Minibinder variants against the methyltransferase RsmD

The starting design was a 79-residue helical minibinder that lay with its first and third helices against RsmD, a 16S rRNA (guanine(966)-N(2))-methyltransferase from Phycisphaerae. All structures and outcomes here were computed, and none was checked by experiment.

Target sequence: MSLRIIAGDHRGRMLKTPPESLATRPYPARVREALFSILRGWWEDAKVVDVFCGVGSVGLEAISRGAREAFFVEQDRRVANLLQENIESMDCSDRAEVLRADAFSPLVRLRLGQDCDIVSLDPPYAMMQDEETLAKVLEASMGYASCLRPGGWFVLRTPVDPEHTPHDIDGLLGPEVHTYGRDMFVLLYQRPPEGDDGEG

Starting binder sequence: ELEALLKQYQELDVLKAGNNNNMPKAELEAKKAAAKVLLEKVKKAKSKAKSKEVADFMESMIENIERMIKKYEKQLAAQ

Predicted complex (target, then binder):
Amino acid sequence: MSLRIIAGDHRGRMLKTPPESLATRPYPARVREALFSILRGWWEDAKVVDVFCGVGSVGLEAISRGAREAFFVEQDRRVANLLQENIESMDCSDRAEVLRADAFSPLVRLRLGQDCDIVSLDPPYAMMQDEETLAKVLEASMGYASCLRPGGWFVLRTPVDPEHTPHDIDGLLGPEVHTYGRDMFVLLYQRPPEGDDGEG
Amino acid sequence: ELEALLKQYQELDVLKAGNNNNMPKAELEAKKAAAKVLLEKVKKAKSKAKSKEVADFMESMIENIERMIKKYEKQLAAQ
């Protein structure tokens, strides 16, 4: 499958992708374009985190659209090496950092700080379709939510209809559900902005 | 501990944001030297790690510090 940067400074650049034995399911181009359009205005000068990033199509698109920096979490060494090649081919090593680590490890969040503008999780569909690992993803999402600055955005892609299986994340507003076909949902959550009287 | 090492790393990675392509040679040399010191600190900490999770994370830090040093070397060679 060919995978291209859609817009920005690196528009049209082809990304290296793994062989099918290692392949993940990246956002289809029109869904990725829709995501970036929905959060228009938030990508410029942003600190972005791309978790379960594969070869980096989301985080690298963000860099192309003016993100200040992107962190990429990918555990598989072979996929992370392809990601590193894509970063170098885009000449964006100054704005990209790969964390070759387990996305569920709290140690990843120590590196990320608490000033991220956008955090995106794109877990393998099998994790979302299994009740136990879905719960684990949502619990980890609470941890990643703490890495967002007030008003920042958390993005989760899931094949499981949130109408029938709750995807609520404690501490975040939402989700705002965007449906693509029958089995692809892009969920947007927001950390409450500071200065709102939400305390008791 | 790990948080202190991460703070040192973050302070050294001034080229990551594309901030200062014209950093003076002396400053680049100082940053590279500090990065090499940090690299050895993280390698030592990794050898003492009590869990695979911590050791793997420190290995990822090592890989990134090595890339940082190469960036400084490239910038120095271009001057």

On binder helix 1, E3 and L6 rested on target L110, L6 and Y9 met target R111, and Y9 and K16 made polar contacts with target E97. On binder helix 3, E53 and F57 lay against target L107, while S60 and N64 hydrogen-bonded to the backbone of a target strand. The same helix presented E63 to target R77 and R100, R67 to target Q84, and K71 to target S93. Every replacement below was made in the binder.

1. F57→Q/R67→K underperformed the starting design in silico by a wide margin. Binder F57 had rested on target L107 and binder R67 on target Q84, but the variant could not be placed reliably on the target. Removing an aromatic ring from beside a leucine was a plausible cause, although this pair did not separate the two effects.

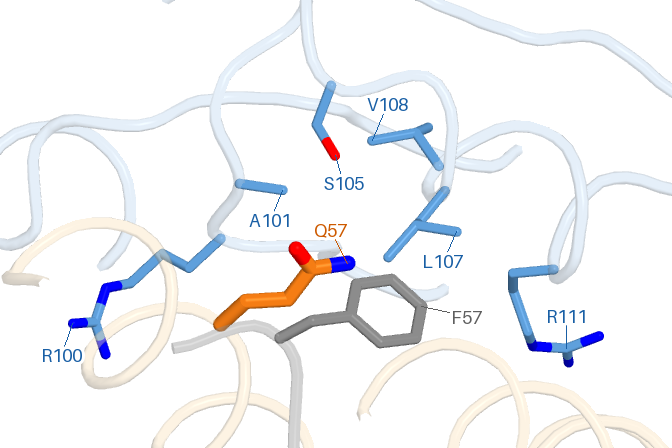
F57→Q near target L107, V108 and R111, with the old side chain in gray, the new one in orange and target residues in blue. Dashes in these pictures mark polar contacts in a single prediction; the text follows the consensus of the predictions, so the two can differ.

2. E53→L/E63→K was expected to be a much weaker binder than the starting design, and its position on the target was uncertain. Leucine could not reproduce the hydrogen bond from binder E53 to target S105. Lysine reversed the charge that had paired with target R77 and R100, so either replacement could have been responsible.

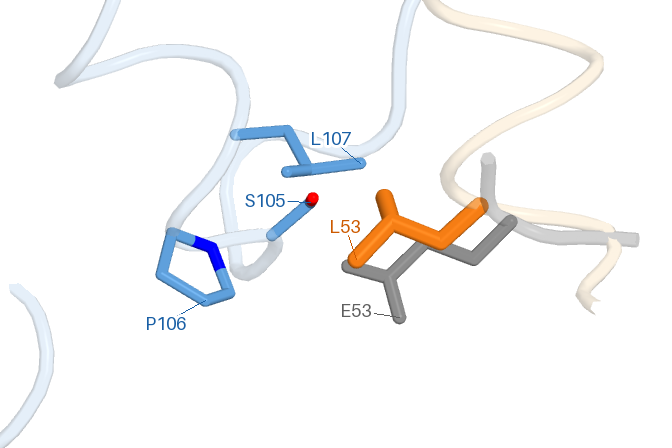
E53→L beside target S105, P106 and L107, with the variant overlaid on the earlier design's pose.

3. E53→Q/N64→D was expected to hurt badly. Binder E53 had hydrogen-bonded to target S105, and binder N64 to the backbone of target V98. No dependable complex emerged to show the new contacts. Aspartate lacks the hydrogen-bond donor of asparagine and may also have been repelled by nearby target E97, but its share of the loss was unknown.

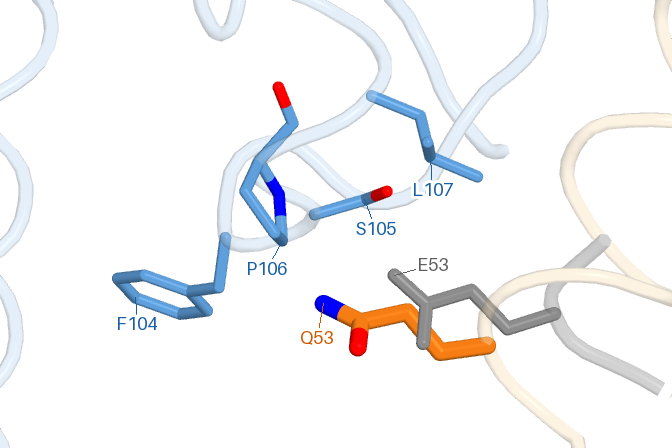
E53→Q with target F104, S105, P106 and L107.

4. L15→H performed about as well as the starting design in silico and was not kept. The leucine had only grazed target D94, whereas histidine hydrogen-bonded to target E69 and lay against target A96 and E97. Elsewhere, binder K71 lost its hydrogen bond to the backbone of target S93, which may have offset those gains.

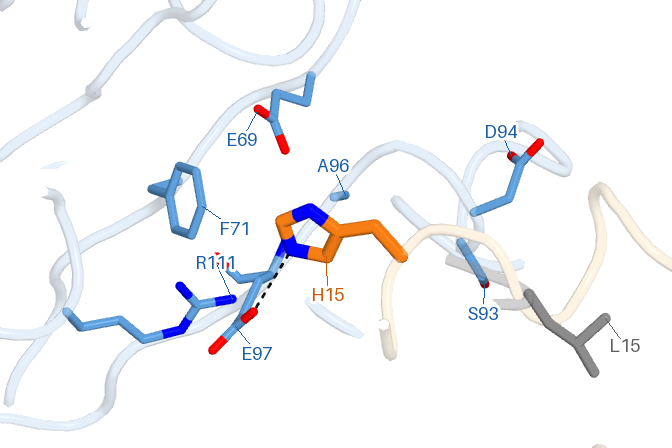
L15→H near target E69, D94, A96 and E97, with the old binder overlaid on the new pose.

5. Y9→H/L15→K/E63→Q was expected neither to help nor to hurt, so the starting design stayed. The binder shifted: H9 kept the tyrosine's contact with target R111 but not its hydrogen bond to target E97, and K15 reached target E69. Binder Q63 gave up the salt bridges to target R77 and R100. These were apparently dispensable here, perhaps because binder L2 and D56 gained contacts with target L107 and R100, respectively.

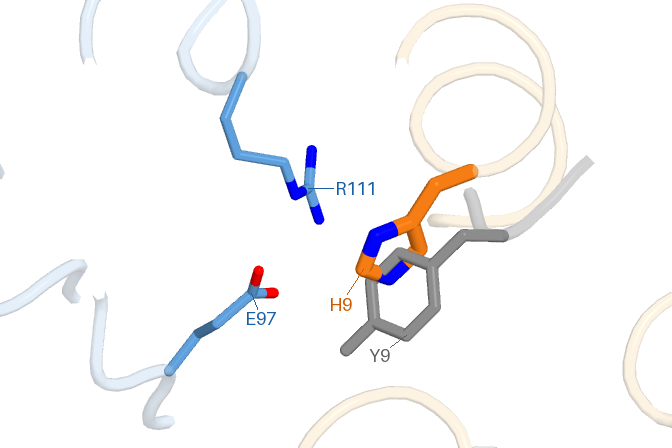
Y9→H with target E97 and R111.

6. F57→T, on its own, was expected to give a far weaker binder than the starting design. With the ring that had covered target L107 gone, the prediction no longer settled on a clear placement. Threonine is short and partly polar, which suggested that this part of the target needed a large hydrophobic partner.

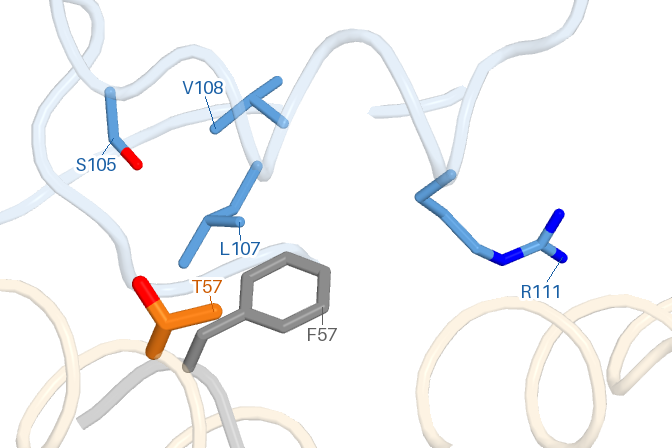
F57→T with target S105, L107, V108 and R111.

7. Y9→R/L15→Y/K16→Y came out roughly level with the starting design in silico and was set aside. Binder R9 formed a salt bridge with target E97 but sat close to the positive target R111. Binder Y16 lost the lysine's bridge to target E97 and lay against target R68 and E69, while binder Y15 found no lasting partner. The salt bridge had in effect changed hands, which may explain the even result.

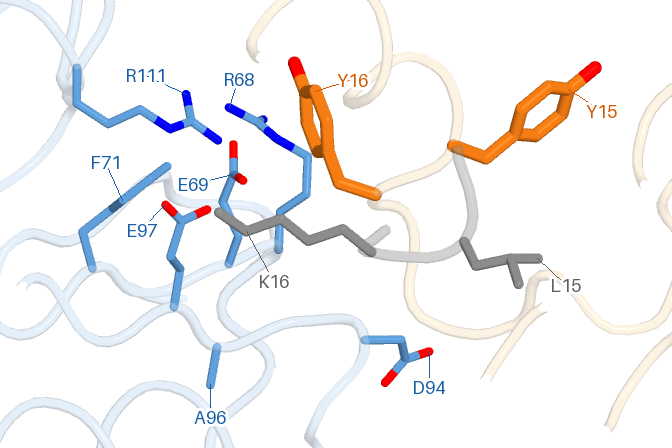
K16→Y and L15→Y with target R68, E69, D94 and E97.

8. N21→D/A49→V/F57→R underperformed the starting design in silico. Binder loop positions 21 and 49 had no stable target contact before or after. The binder adopted a different pose, in which R57 merely brushed target I38 in place of the ring's contact with target L107. A charged side chain probably suited that leucine poorly, though the loop replacements could also have mattered.

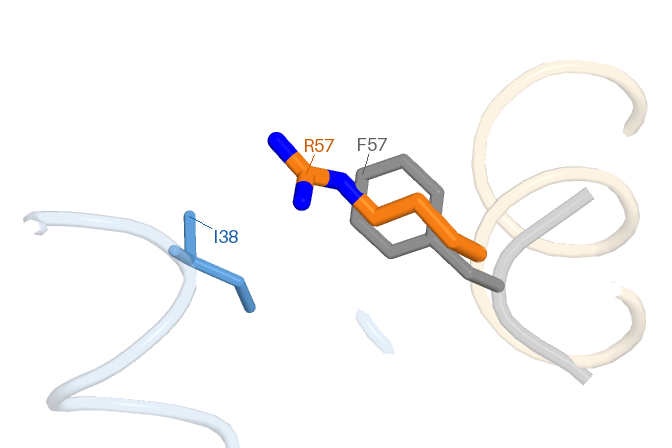
F57→R near target I38, with the old binder overlaid on the new pose.

9. E3→I made little difference to expected binding and was dropped. The glutamate had leaned on target L110, but isoleucine, though more hydrophobic, held no steady contact. Binder L2 gained a contact with target L107, while binder K16 and K71 lost their bonds to target E97 and S93. The contact at position 3 seemed to contribute little.

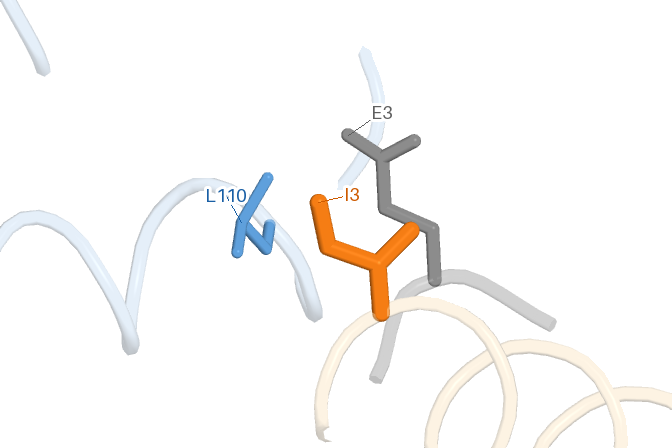
E3→I with target L110.

10. L2→E/Q10→D/L15→K outperformed the starting design in silico and became the best design so far. All three binder positions had previously only skimmed the target. Now E2 rested on target L107, D10 formed a salt bridge with target R111, and K15 bridged to target E69 and E97 while sharing a backbone hydrogen bond with target D94. Better charge pairing was a likely reason, but no single replacement could be credited, and K15 had also appeared in variant 5 without a net gain.

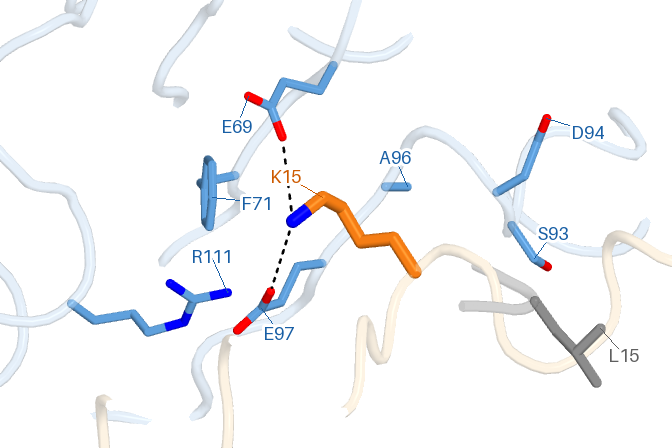
L15→K among target E69, D94, E97 and R111, with the old binder overlaid on the new pose.

11. K15→L/N64→L was expected to be a much stronger binder than variant 10 and was carried forward. The restored leucine at binder position 15 lost the lysine's contacts, and binder L64 traded a hydrogen bond to the backbone of target V98 for packing against target E97. As the pose shifted, binder K16 regained its salt bridge to target E97 and binder N21 hydrogen-bonded to target D91. L64 may have suited the nonpolar stretch of the E97 side chain, but it was not tested apart from the reversion.

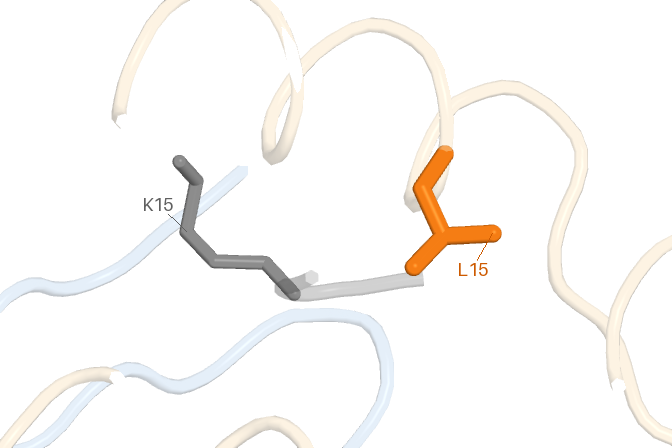
K15→L, with the old binder overlaid on the new pose and no target residue near enough to be drawn.

12. N21→F/F57→A/E63→Q fell far short of variant 11 in silico and gave no trustworthy complex. The original side chains had supplied, in order, a hydrogen bond to target D91, a hydrophobic cover for target A101, L107 and V108, and salt bridges to target R77 and R100. Variants 5 and 6 made the missing ring at position 57 the likeliest cause.

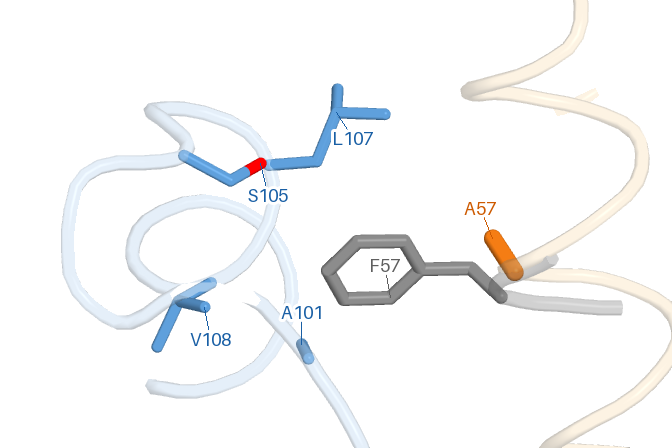
F57→A near target A101, L107 and V108, with the variant overlaid on the earlier design's pose.

13. E63→F/K71→Y was expected to hurt the best design so far severely. Binder E63 had paired with target R77 and R100, while binder K71 had paired with target D91 and D94 and hydrogen-bonded to target S93. The variant's placement was unresolved, possibly because uncharged rings removed both sets of salt bridges at once.

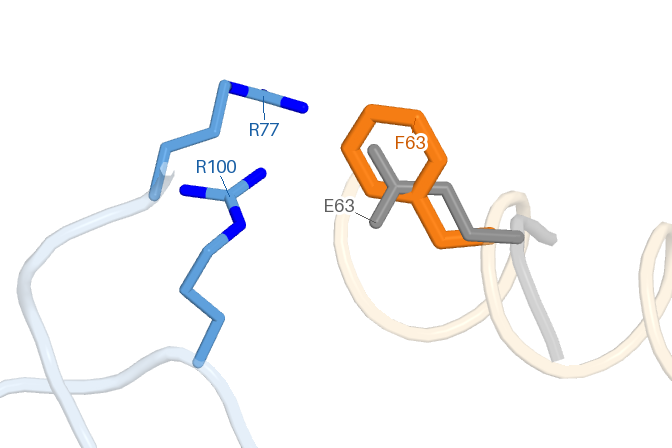
E63→F beside target R77 and R100, with the variant overlaid on the earlier design's pose.

14. S60→N outperformed variant 11 in silico and became the best design so far. Serine had hydrogen-bonded to the backbone of target V98. Asparagine bonded to the backbone of target R100 and also lay against that residue. Its longer amide side chain probably fitted the gap to the strand better, adding packing while keeping a polar bond.

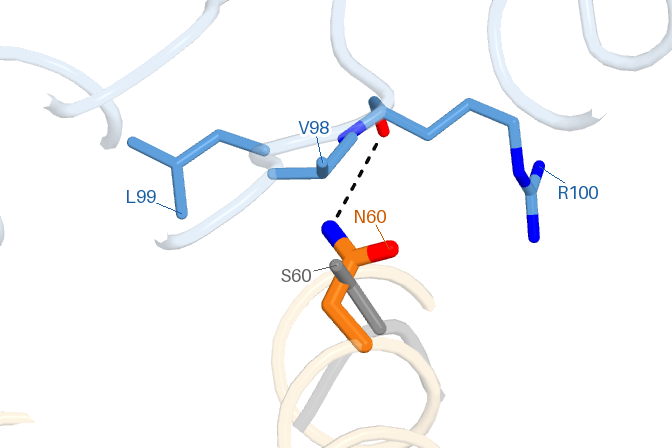
S60→N with target V98, L99 and R100.

15. N60→I was expected to give a far weaker binder than variant 14. Both the hydrogen bond and the packing at target R100 disappeared, and isoleucine found no lasting contact in their place. Its side chain is similar in size to asparagine's but cannot hydrogen-bond, which suggested that bulk alone was not enough beside this backbone.

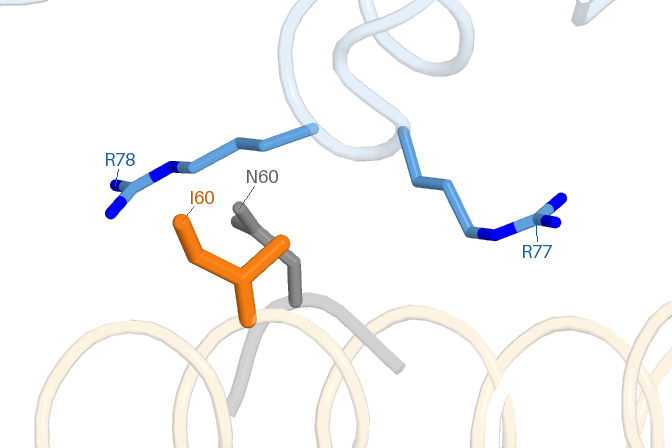
N60→I with target R77 and R78, with the old binder overlaid on the new pose.

16. E11→G/F57→R/N60→D greatly underperformed the best design so far in silico, leaving no reliable pose to inspect. Binder E11 had made no steady target contact, though glycine can destabilize a helix. The other replacements removed the ring from target A101, L107 and V108 and the amide from target R100. Both positions had been sensitive to single replacements, so both may have contributed.

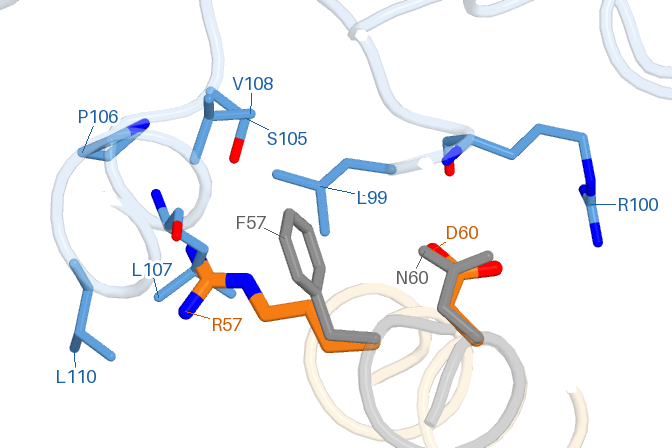
F57→R and N60→D near target R100, L107 and V108, with the variant overlaid on the earlier design's pose.

17. N19→D/R67→K was expected to hurt relative to variant 14. Binder N19 had rested on target D94, but aspartate scarcely reached it, perhaps because the two acids repelled each other. Binder K67 kept the arginine's contact with target Q84, while binder K16 lost a salt bridge to target E69. The loss could not be assigned to either replacement alone.

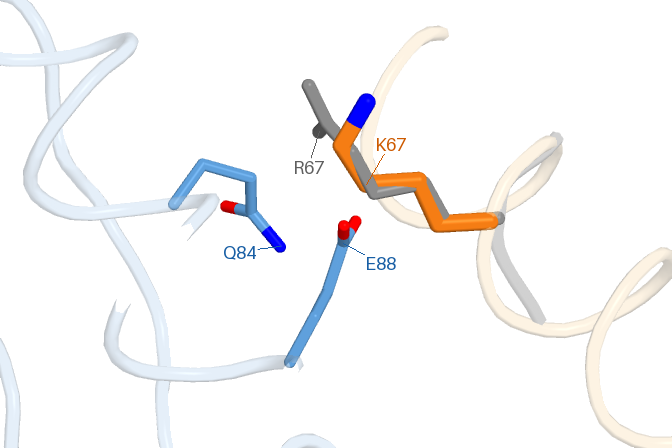
R67→K with target Q84 and E88.

18. Y9→A/N60→G underperformed the best design so far in silico. Binder A9 only brushed target R111, where tyrosine had packed, and binder G60 lost the hydrogen bond and most of the contact with target R100. New contacts from binder L5 to target L110, and from binder L12 and M61 to target R111, apparently did not make up for the smaller side chains and other lost packing.

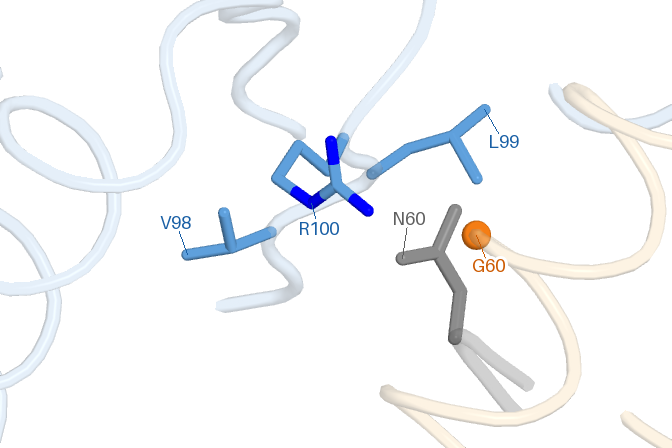
N60→G with target V98, L99 and R100.

The best design overall was variant 14, which carried L2→E/Q10→D/S60→N/N64→L relative to the start. It was expected to be a much stronger binder than the starting design, and its interface was predicted with confidence.

Final binder sequence: EEEALLKQYDELDVLKAGNNNNMPKAELEAKKAAAKVLLEKVKKAKSKAKSKEVADFMENMIELIERMIKKYEKQLAAQ

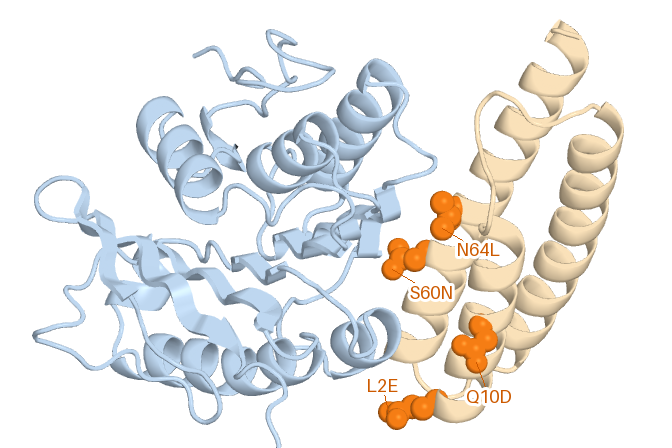
The whole final complex, with the target in pale blue, the binder in pale orange and the side chains that differ from the start as orange spheres.

The predictions favored a binder anchored by helix 3. The clearest preferences were phenylalanine at binder position 57, covering target A101, L107 and V108, and a neutral hydrogen-bonding side chain at position 60, best of all asparagine, against the backbone of target R100. Leucine at binder position 64 by target E97, aspartate at 10 near target R111 and glutamate at 2 on target L107 were favored only as parts of combined changes. In the final complex, the salt bridge to target R111 came from binder D13.

Around that core, the predictions favored matching charges: binder E63 toward target R77 and R100, binder K71 toward target D91 and D94, and binder K16 toward target E69 and E97. Binder positions 3 and 15 were tolerant. The predictions disfavored small, polar or charged residues at position 57 and isoleucine at 60. With less certainty, since other replacements came along, they also disfavored losing binder E53, reversing the charge at 63, removing the charges at 63 and 71 together, and placing aspartate at 19 or 64 beside the target's own acids.